# Substitutions in a minibinder designed against holo-[acyl-carrier-protein] synthase

The target was holo-[acyl-carrier-protein] synthase from a candidate division Zixibacteria bacterium.

Target sequence: MNEENLQSSFFEKNVSLGVDIESIERFKEMISRFKRSTLKRIYTETELKYCFSKINPAPSLAARFAFKEAAFKALSPLGERIYHRQVEINNSSSGAPQARFVSEELNSKYLLKVTLSHSRHDAIAFVAAIKRDDS

Starting binder sequence: MFKFDPKTDFKKLQKLFDILEELQDEGIISDEQSDVLFSAIIRGFGNFKELQKEGNFSDESFKKIAEYPDLYNYLKFIAEHDLSKDKNLFN

This is the structural model for those sequences.
């Protein structure tokens, strides 16, 4: 293995990005069609409480779904497969969205960073997943 | 041309999730196996062999899933067509 291939392999092994875009209108339909039990398989209780505190929960639900898809895409190349409920966005006291795993074991293995944006029609999430040091 | 779009046909998706719940309640699949299938269904992709490997599904478990044609045919379809990749190719 030459140095170029070794350096490229090291970067790809430790840092990964994911992005996903979701239609907000489709999430208005999702809310009307899915049972509450189905929503609980996608979103954590913390996320559901937050999203449904809004007059219109669809933008917040779409953004969190985009986050979960982006996180899945970011973690897969690092060898970690996740389900939707295994990652969540918690809002700090300042209201800023913060990504985390539900499991503290996974939080000790990976750092997740998220940024969210939306228009009137679409929500987008960008995720960076970074392997932490073993120590 | 697949007529069933998992990101827009939530009524049909709910029917598939109801089937998963039934299989789980009857003890045919475990909670973990149900989560594996749920994830594949909502994402619109998954290889049949990878699903068997990932969820530790036995041939007997998949034989029972085959008794639900809507679920089995959808899982077979996404195993043959990565719907997430198709959407990424268009983006």
């Amino acid at each position: 293995m030459n140095e170029e291939n070794l350096q490229s392999s090291f970067f790809e092994k430790n840092v990964s990005l994911g992005v996903d875009i979701e239609s907000i209108e489709r999430f208005k339909e999702m809310i009307s069609r899915f049972k509450r039990s189905t929503l609980k398989r996608i979103y954590t209780e913390t996320e559901l409480k937050y999203c449904f505190s809004k007059i219109n929960p669809a933008p917040s639900l779409a953004a969190r779904f985009a986050f979960k898809e982006a996180a899945f895409k970011a973690l897969s190349p690092l060898g970690e497969r996740i389900y939707h409920r295994q990652v969540e966005i918690n809002n700090s006291s300042s209201g800023a969205p913060q990504a985390r795993f539900v499991s503290e074991e996974l939080n000790s293995k990976y750092l997740l960073k998220v940024t969210l944006s939306h228009s009137r029609h679409d929500a987008i999430a960008f995720v960076a997943a970074i392997k932490r040091d073993d120590s | 041309m697949f007529k069933f779009d998992p990101k827009t046909d939530f009524k049909k998706l709910q029917k598939l999730f109801d089937i998963l719940e039934e299989l789980q309640d009857e003890g045919i699949i475990s909670d973990e196996q149900s989560d594996v299938l749920f994830s594949a269904i909502i994402r619109g992709f998954g290889n049949f062999k990878e699903l068997q490997k990932e969820g530790n599904f036995s041939d007997e478990s998949f034989k029972k899933i085959a008794e639900y044609p809507d679920l089995y045919n959808y899982l077979k379809f996404i195993a043959e067509h990565d719907l997430s990749k198709d959407k990424n190719l268009f983006n």

All structures and binding effects described here were computed, and however reasonable they appear, none was measured.

## The helical contact surface

The first mutant changed binder Ile42 to Leu, in helix 2, and ranked level with the starting design, which remained the running best. Leucine kept the contacts with target Phe65 and His84 and also reached the target's own Ile42. This largely nonpolar site appeared to accept either isomer.

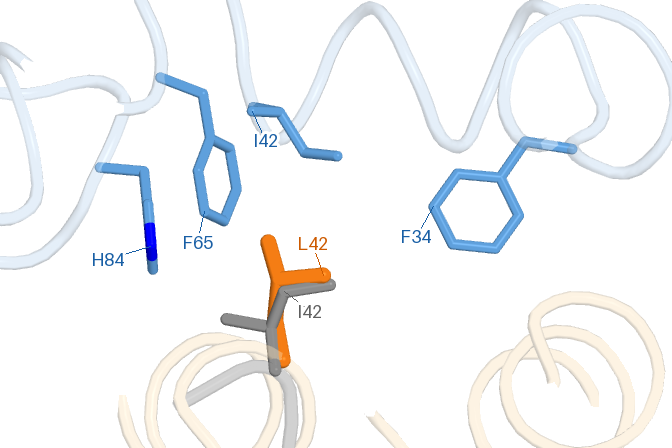
Binder Ile42 to Leu near target Phe34, Ile42, Phe65 and His84, with the old side chain in gray, the new one in orange and target residues in blue. Dashes in these pictures mark polar contacts in a single prediction; the text follows the consensus of the predictions, so the two can differ.

Changing Gln14 to Asp in binder helix 1 sharply decreased predicted affinity. Glutamine had lain against target Phe34 and Lys35 and hydrogen-bonded to Thr38 and the Lys35 backbone. Aspartate made no lasting contact, probably because it is shorter and cannot donate hydrogen bonds. Binder Phe10 and Leu13 also lost touch with target Phe34, and the substitution was discarded.

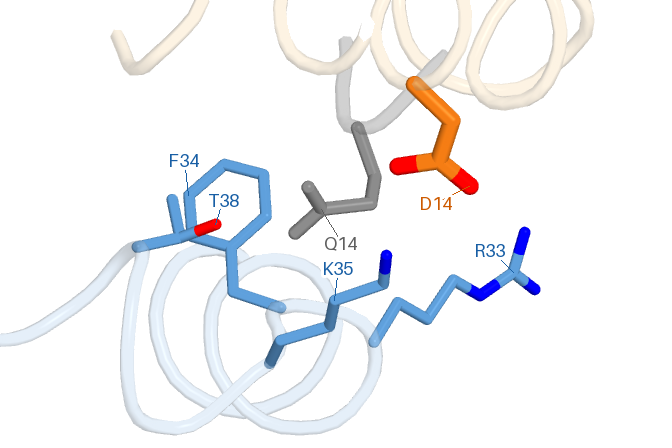
Binder Gln14 to Asp, shown with target Arg33, Phe34, Lys35 and Thr38.

A mutant combining Phe10 to Ala, Ser34 to Ala, Arg43 to Tyr and Glu50 to Met ranked far lower and was dropped. It could not be placed reliably on the target. Binder Phe10 had covered the target surface from Arg26 to Phe34, Ser34 had hydrogen-bonded to target Arg41, and Arg43 had formed a salt bridge with target Glu69. Any of these could have mattered, whereas binder Glu50 had no regular partner.

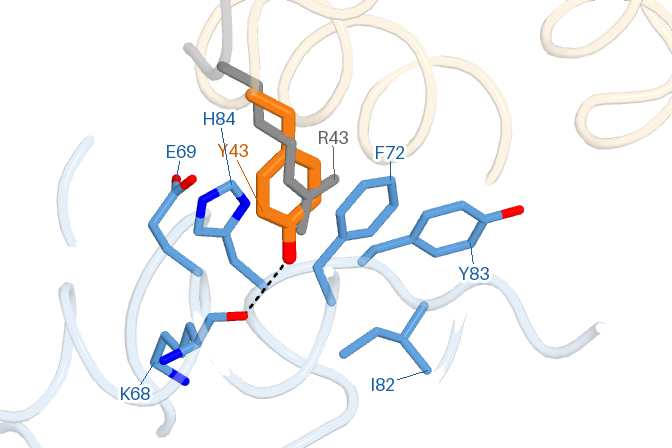
Binder Arg43 to Tyr, shown with target Glu69, Phe72, Ile82 and His84.

Phe17 to Tyr, in binder helix 1, was computed to be unfavorable and was not kept. Both rings rested against target Phe34 and Thr38, so the contacts did not explain the result. The added hydroxyl may have been costly to accommodate in a close, mostly nonpolar fit.

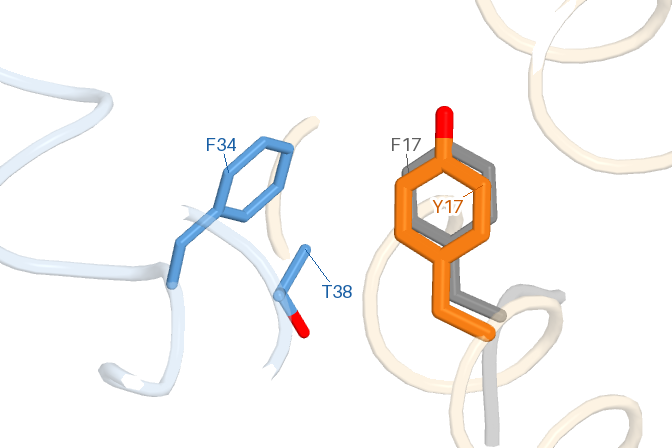
Binder Phe17 to Tyr beside target Phe34 and Thr38.

With Val36 to Asp in binder helix 2, predicted affinity was essentially unchanged, and the running best stood. Valine had only grazed target Tyr83, whereas aspartate hydrogen-bonded to it. A bond at the edge of an interface competes with water, which may be why it brought no benefit.

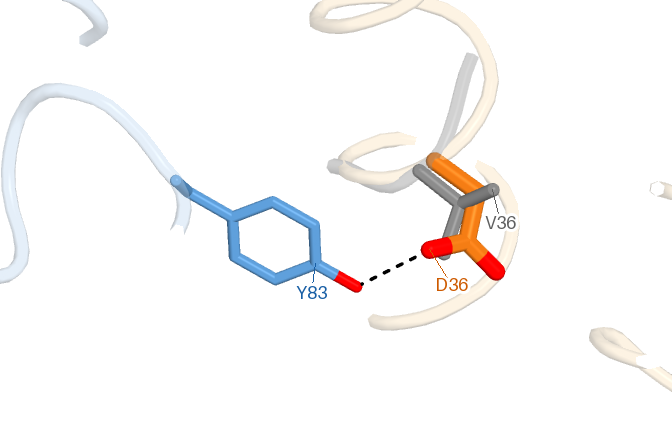
Binder Val36 to Asp beside target Tyr83.

The combination of Lys7 to Tyr, Gln14 to Asn, Leu20 to Met and Ser39 to Asn underperformed in silico and was set aside. Binder Tyr7 touched target Glu29, but the backbone hydrogen bond from this position to target Arg26 was gone. Binder Asn14 bonded to the backbone of target Arg33 instead of Lys35 and Thr38. Met20 remained marginal, and Asn39 settled against target Tyr83. Shortening position 14 was again a plausible cause, although it was not isolated here.

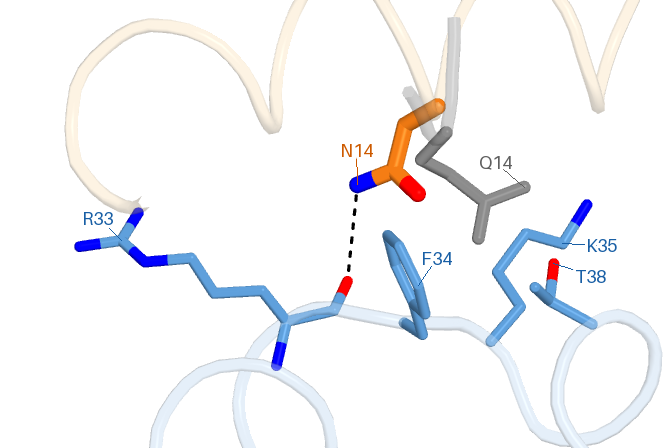
Binder Gln14 to Asn, shown with target Arg33, Phe34, Lys35 and Thr38.

Predicted affinity decreased when Phe10 to Leu, Phe45 to Trp, Glu50 to Arg and Glu54 to Ala were made together, so none was retained. The smaller binder Leu10 no longer reached target Arg26 or Met30, and Trp45 met target Arg81 instead of Phe72. In helix 3, Ala54 gave up the salt bridge to target Arg81, while Arg50 brought a positive charge close to it. Lost packing and charge repulsion could both have contributed.

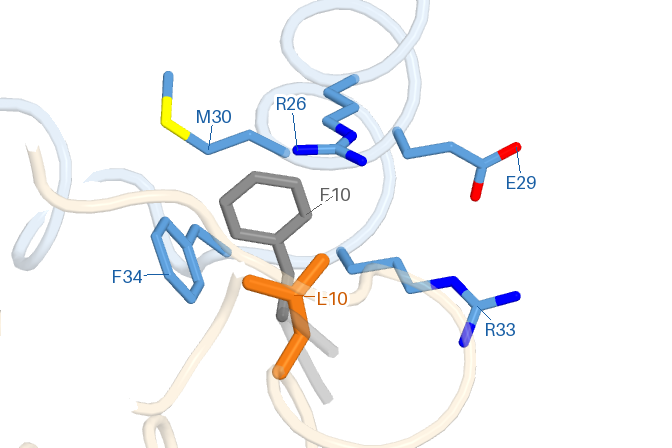
Binder Phe10 to Leu, shown with target Arg26, Glu29, Met30, Arg33 and Phe34.

Lys7 to Ser, Leu13 to Phe, Phe17 to Glu and Arg43 to Ala were jointly computed to be strongly unfavorable and were discarded. The prediction gave no dependable binding arrangement. The set altered the binder's nonpolar contacts with target Phe34, put a charge where Phe17 had been and removed the arginine that paired with target Glu69. The individual effects could not be separated.

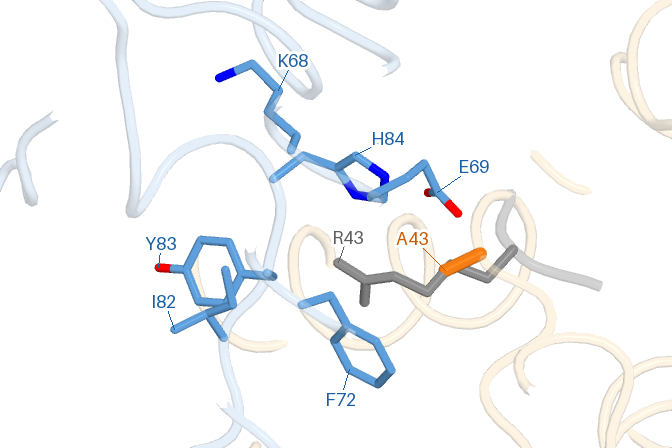
Binder Arg43 to Ala, shown with target Glu69, Phe72, Ile82 and His84.

## Polar positions and the flanks of the interface

Asp35 to Lys, in binder helix 2, ranked about equal to the running best and was not adopted. Lysine preserved the contact with target Tyr83 but lost the salt bridge to target Arg41, while binder Glu32 gained a hydrogen bond to Tyr83. Tolerance of a charge reversal suggested that this salt bridge contributed little in the starting design.

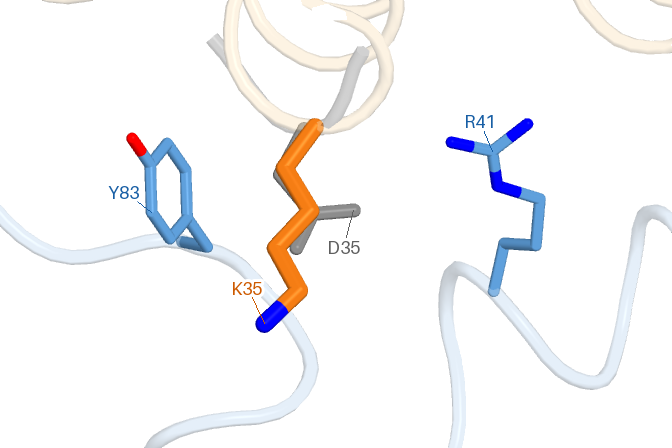
Binder Asp35 to Lys, shown with target Arg41 and Tyr83.

Replacing Asn88 with Glu in the binder's C-terminal loop was computed to be neutral, leaving the running best in place. Neither side chain engaged the target consistently, so the added charge had no evident partner.

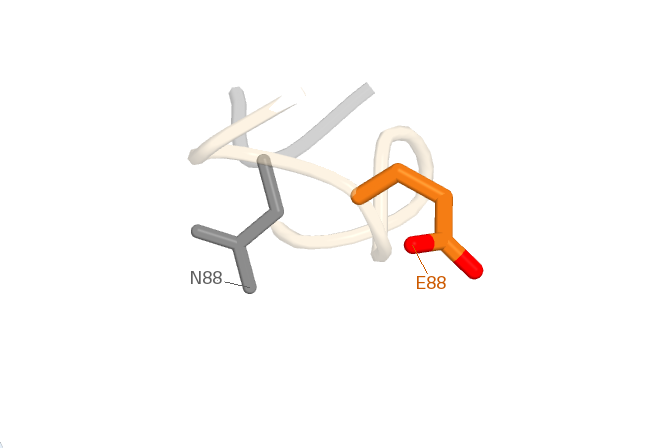
Binder Asn88 to Glu, with the old binder laid onto the new pose and no target residue near enough to draw.

The Phe17 to Trp mutant underperformed by a wide margin in silico and was rejected. The indole still touched target Phe34 and Thr38, but binder Phe10 lost contact with target Arg26, and gains along helix 2 did not compensate. Together with the tyrosine result, this suggested that position 17 had little room for anything larger than phenylalanine.

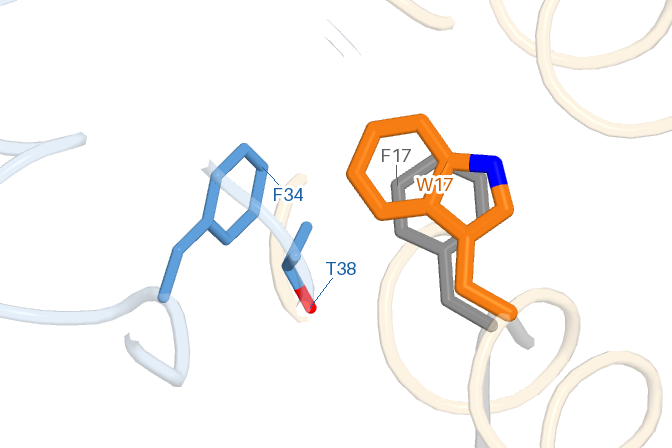
Binder Phe17 to Trp beside target Phe34 and Thr38.

A mutant carrying Phe10 to Trp, Phe38 to Tyr, Ser39 to Lys and Glu50 to Asp ranked lower and was not pursued. The binder shifted on the target. Its Trp10 lost target Arg26 and Glu29, and its Tyr38 left target Thr38 and Ile42 for Tyr83 and a hydrogen bond to His84. Binder Lys39 lay against Tyr83, and Asp50 remained unengaged. Binder Leu13 and Phe17 both parted from target Phe34, so the enlarged rings may have disturbed the nonpolar fit.

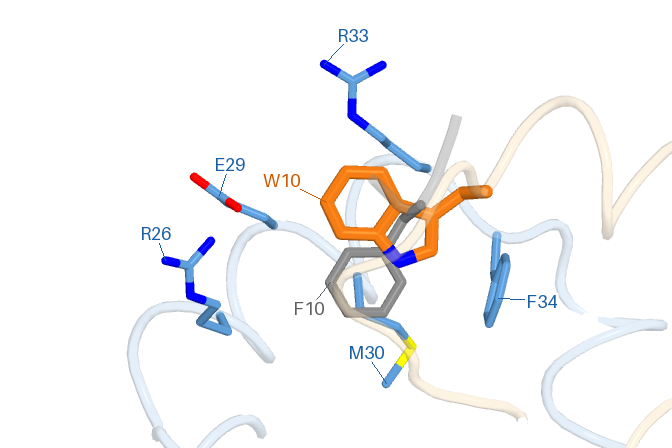
Binder Phe10 to Trp, shown with target Arg26, Glu29, Met30, Arg33 and Phe34.

Gln24 to Lys, in binder helix 1, left predicted affinity about where it was and was not carried forward. Glutamine had only brushed target Arg41. Lysine placed a like charge nearby, but a flexible side chain at the periphery can presumably escape much of the repulsion.

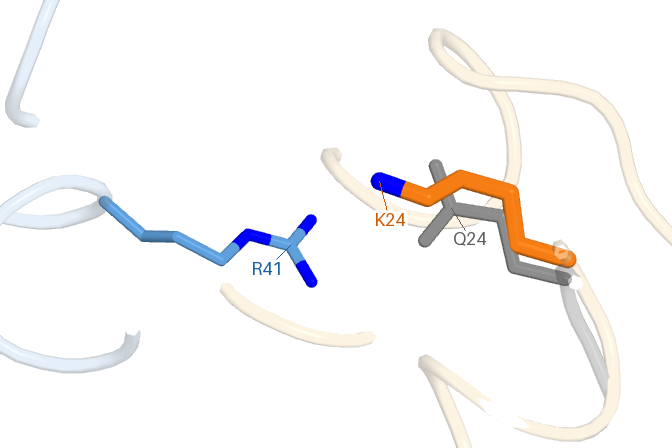
Binder Gln24 to Lys beside target Arg41.

## Helix 2 and its neighbors

Ser34 to Gln, in binder helix 2, outperformed the starting design in silico and became the running best. Serine had hydrogen-bonded to target Arg41, whereas the longer glutamine lay against it. The backbone of binder Asp31 now bonded to Arg41, and binder Glu21 gained a salt bridge to target Lys35 and a hydrogen bond to Ser37, although binder Phe45 lost target Phe72. The benefit may have come from this wider resettling as much as from glutamine's own contact.

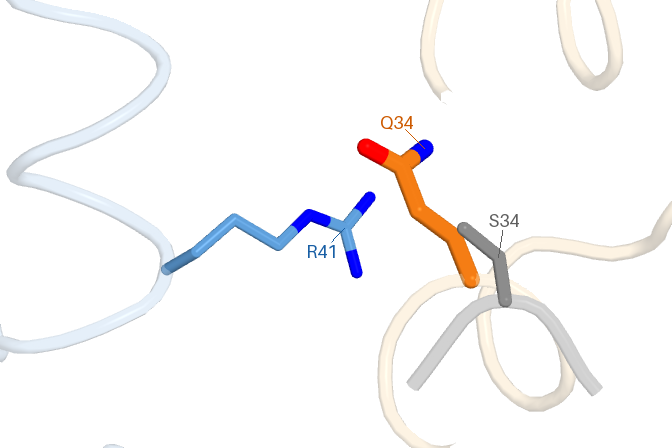
Binder Ser34 to Gln beside target Arg41.

On the Gln34 background, Phe4 to Ile, Ile42 to Leu, Asn88 to Asp and Phe90 to Leu together increased predicted affinity, and this mutant became the running best. Of these binder positions, only 42 touched the target, where leucine added target Phe34 and Ile42 to the existing Phe65 and His84. Binder Pro6 and Lys7 gained contacts with target Arg26, while binder Arg43 lost its bond to the target's Ile82 backbone. Ile42 to Leu alone had been neutral in the starting design, so the gain could not be assigned to it.

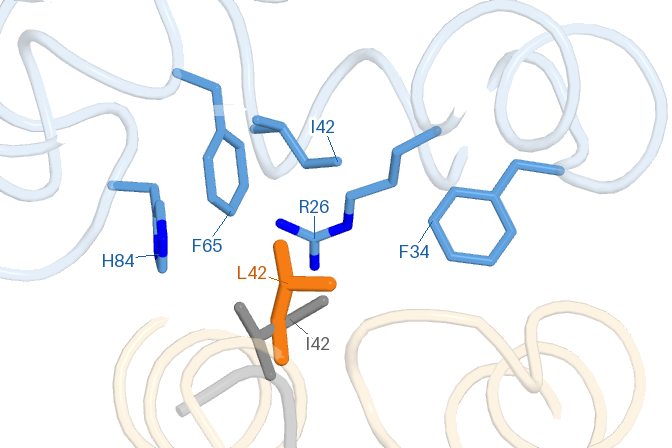
Binder Ile42 to Leu, shown with target Arg26, Phe34, Ile42, Phe65 and His84.

Adding Phe10 to Tyr, Glu32 to Arg, Arg43 to His and Glu50 to Ser to the new running best was computed to be highly unfavorable, and the set was dropped. Binder Tyr10 kept most of its packing and hydrogen-bonded to target Arg26. Arg32 largely withdrew from target Tyr83, and Ser50 lost a faint contact with target Arg81. Binder His43 offered target Glu69 a hydrogen bond in place of the salt bridge, and binder Asp35 no longer lay against target Arg41 and Arg85.

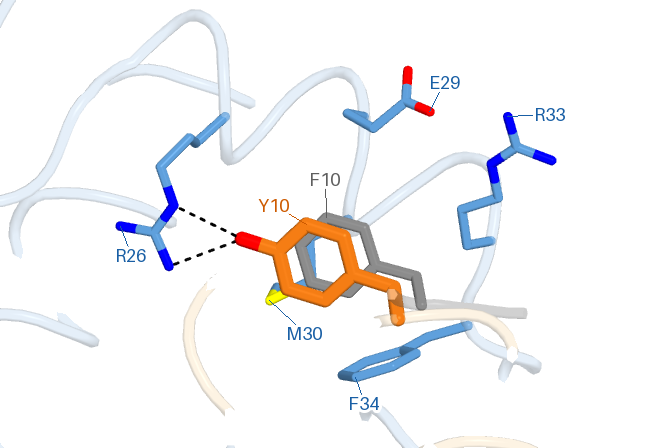
Binder Phe10 to Tyr, shown with target Arg26, Glu29, Met30, Arg33 and Phe34.

Arg43 to His alone also ranked below the running best and was not kept. Histidine again hydrogen-bonded to target Glu69, and it touched His84 instead of Phe72, while binder Glu32 and Asp35 lost packing contacts. Being shorter and mostly uncharged, it was probably a poor replacement for arginine opposite a carboxylate. The decrease was smaller than in the preceding mutant, implying that the other substitutions there had added to the penalty.

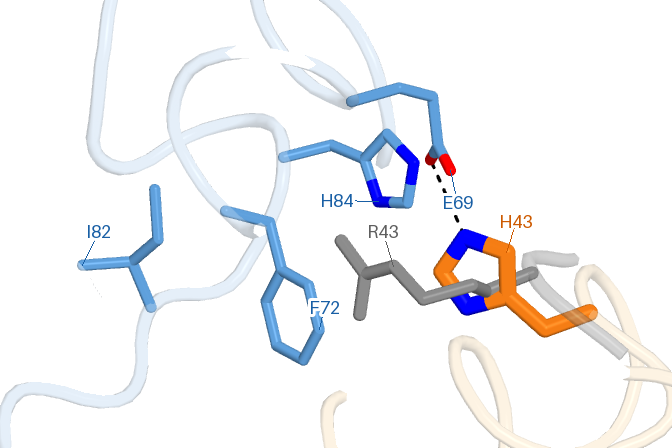
Binder Arg43 to His, shown with target Glu69, Phe72, Ile82 and His84.

Leu13 to Asp, Gln14 to Met, Phe38 to Met and Glu50 to Gly together lowered predicted affinity greatly and were discarded. Binder Asp13 lost target Phe34. Met14 still touched that ring but could not reproduce glutamine's hydrogen bonds. Binder Met38 kept target Thr38 and Arg41 but not Ile42, and Gly50 made no contact. Several central interactions were lost at once, so no single substitution could be held responsible.

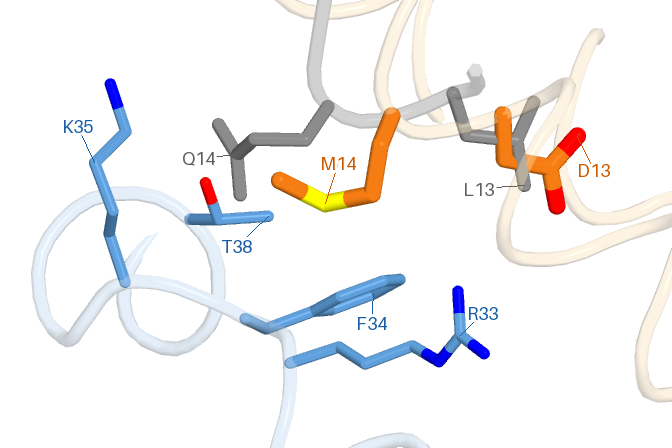
Binder Gln14 to Met and Leu13 to Asp, shown with target Arg33, Phe34, Lys35 and Thr38.

## The complete interface

The best design overall carried Phe4 to Ile, Ser34 to Gln, Ile42 to Leu, Asn88 to Asp and Phe90 to Leu. It ranked far above the starting design, and its interface was predicted with confidence.

Final binder sequence: MFKIDPKTDFKKLQKLFDILEELQDEGIISDEQQDVLFSAILRGFGNFKELQKEGNFSDESFKKIAEYPDLYNYLKFIAEHDLSKDKDLLN

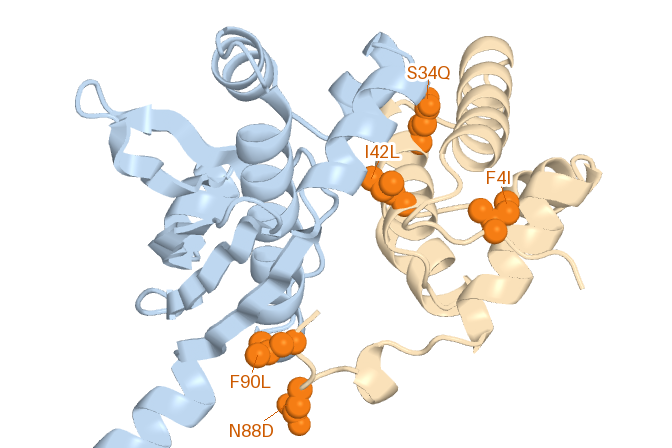
The final complex, with the target in pale blue, the binder in pale orange and the side chains that differ from the start as orange spheres.

The predictions favored a close nonpolar fit around target Phe34, Thr38 and Ile42, supplied by binder Phe10, Leu13, Phe17, Phe38 and Leu42. Phenylalanine was preferred to larger rings at position 17, while position 42 accepted leucine or isoleucine in the starting design. Support for keeping Phe10, Leu13 and Phe38 was less direct, because they were changed only in combinations, all of which ranked lower.

Among polar binder residues, the predictions favored Gln14, long enough to hydrogen-bond to target Thr38 and the Lys35 backbone, Arg43 opposite target Glu69, and Gln34 against target Arg41. Binder Asp18, Asp31, Asp35 and Glu54 complemented target Lys35, Arg41, Arg85 and Arg81, although not every salt bridge appeared essential. Binder positions 24, 35, 36 and 88 each tolerated a change of charge in the starting design. The computed results argued most clearly against enlarging Phe17, replacing Gln14 with a short acidic side chain, and exchanging Arg43 for histidine.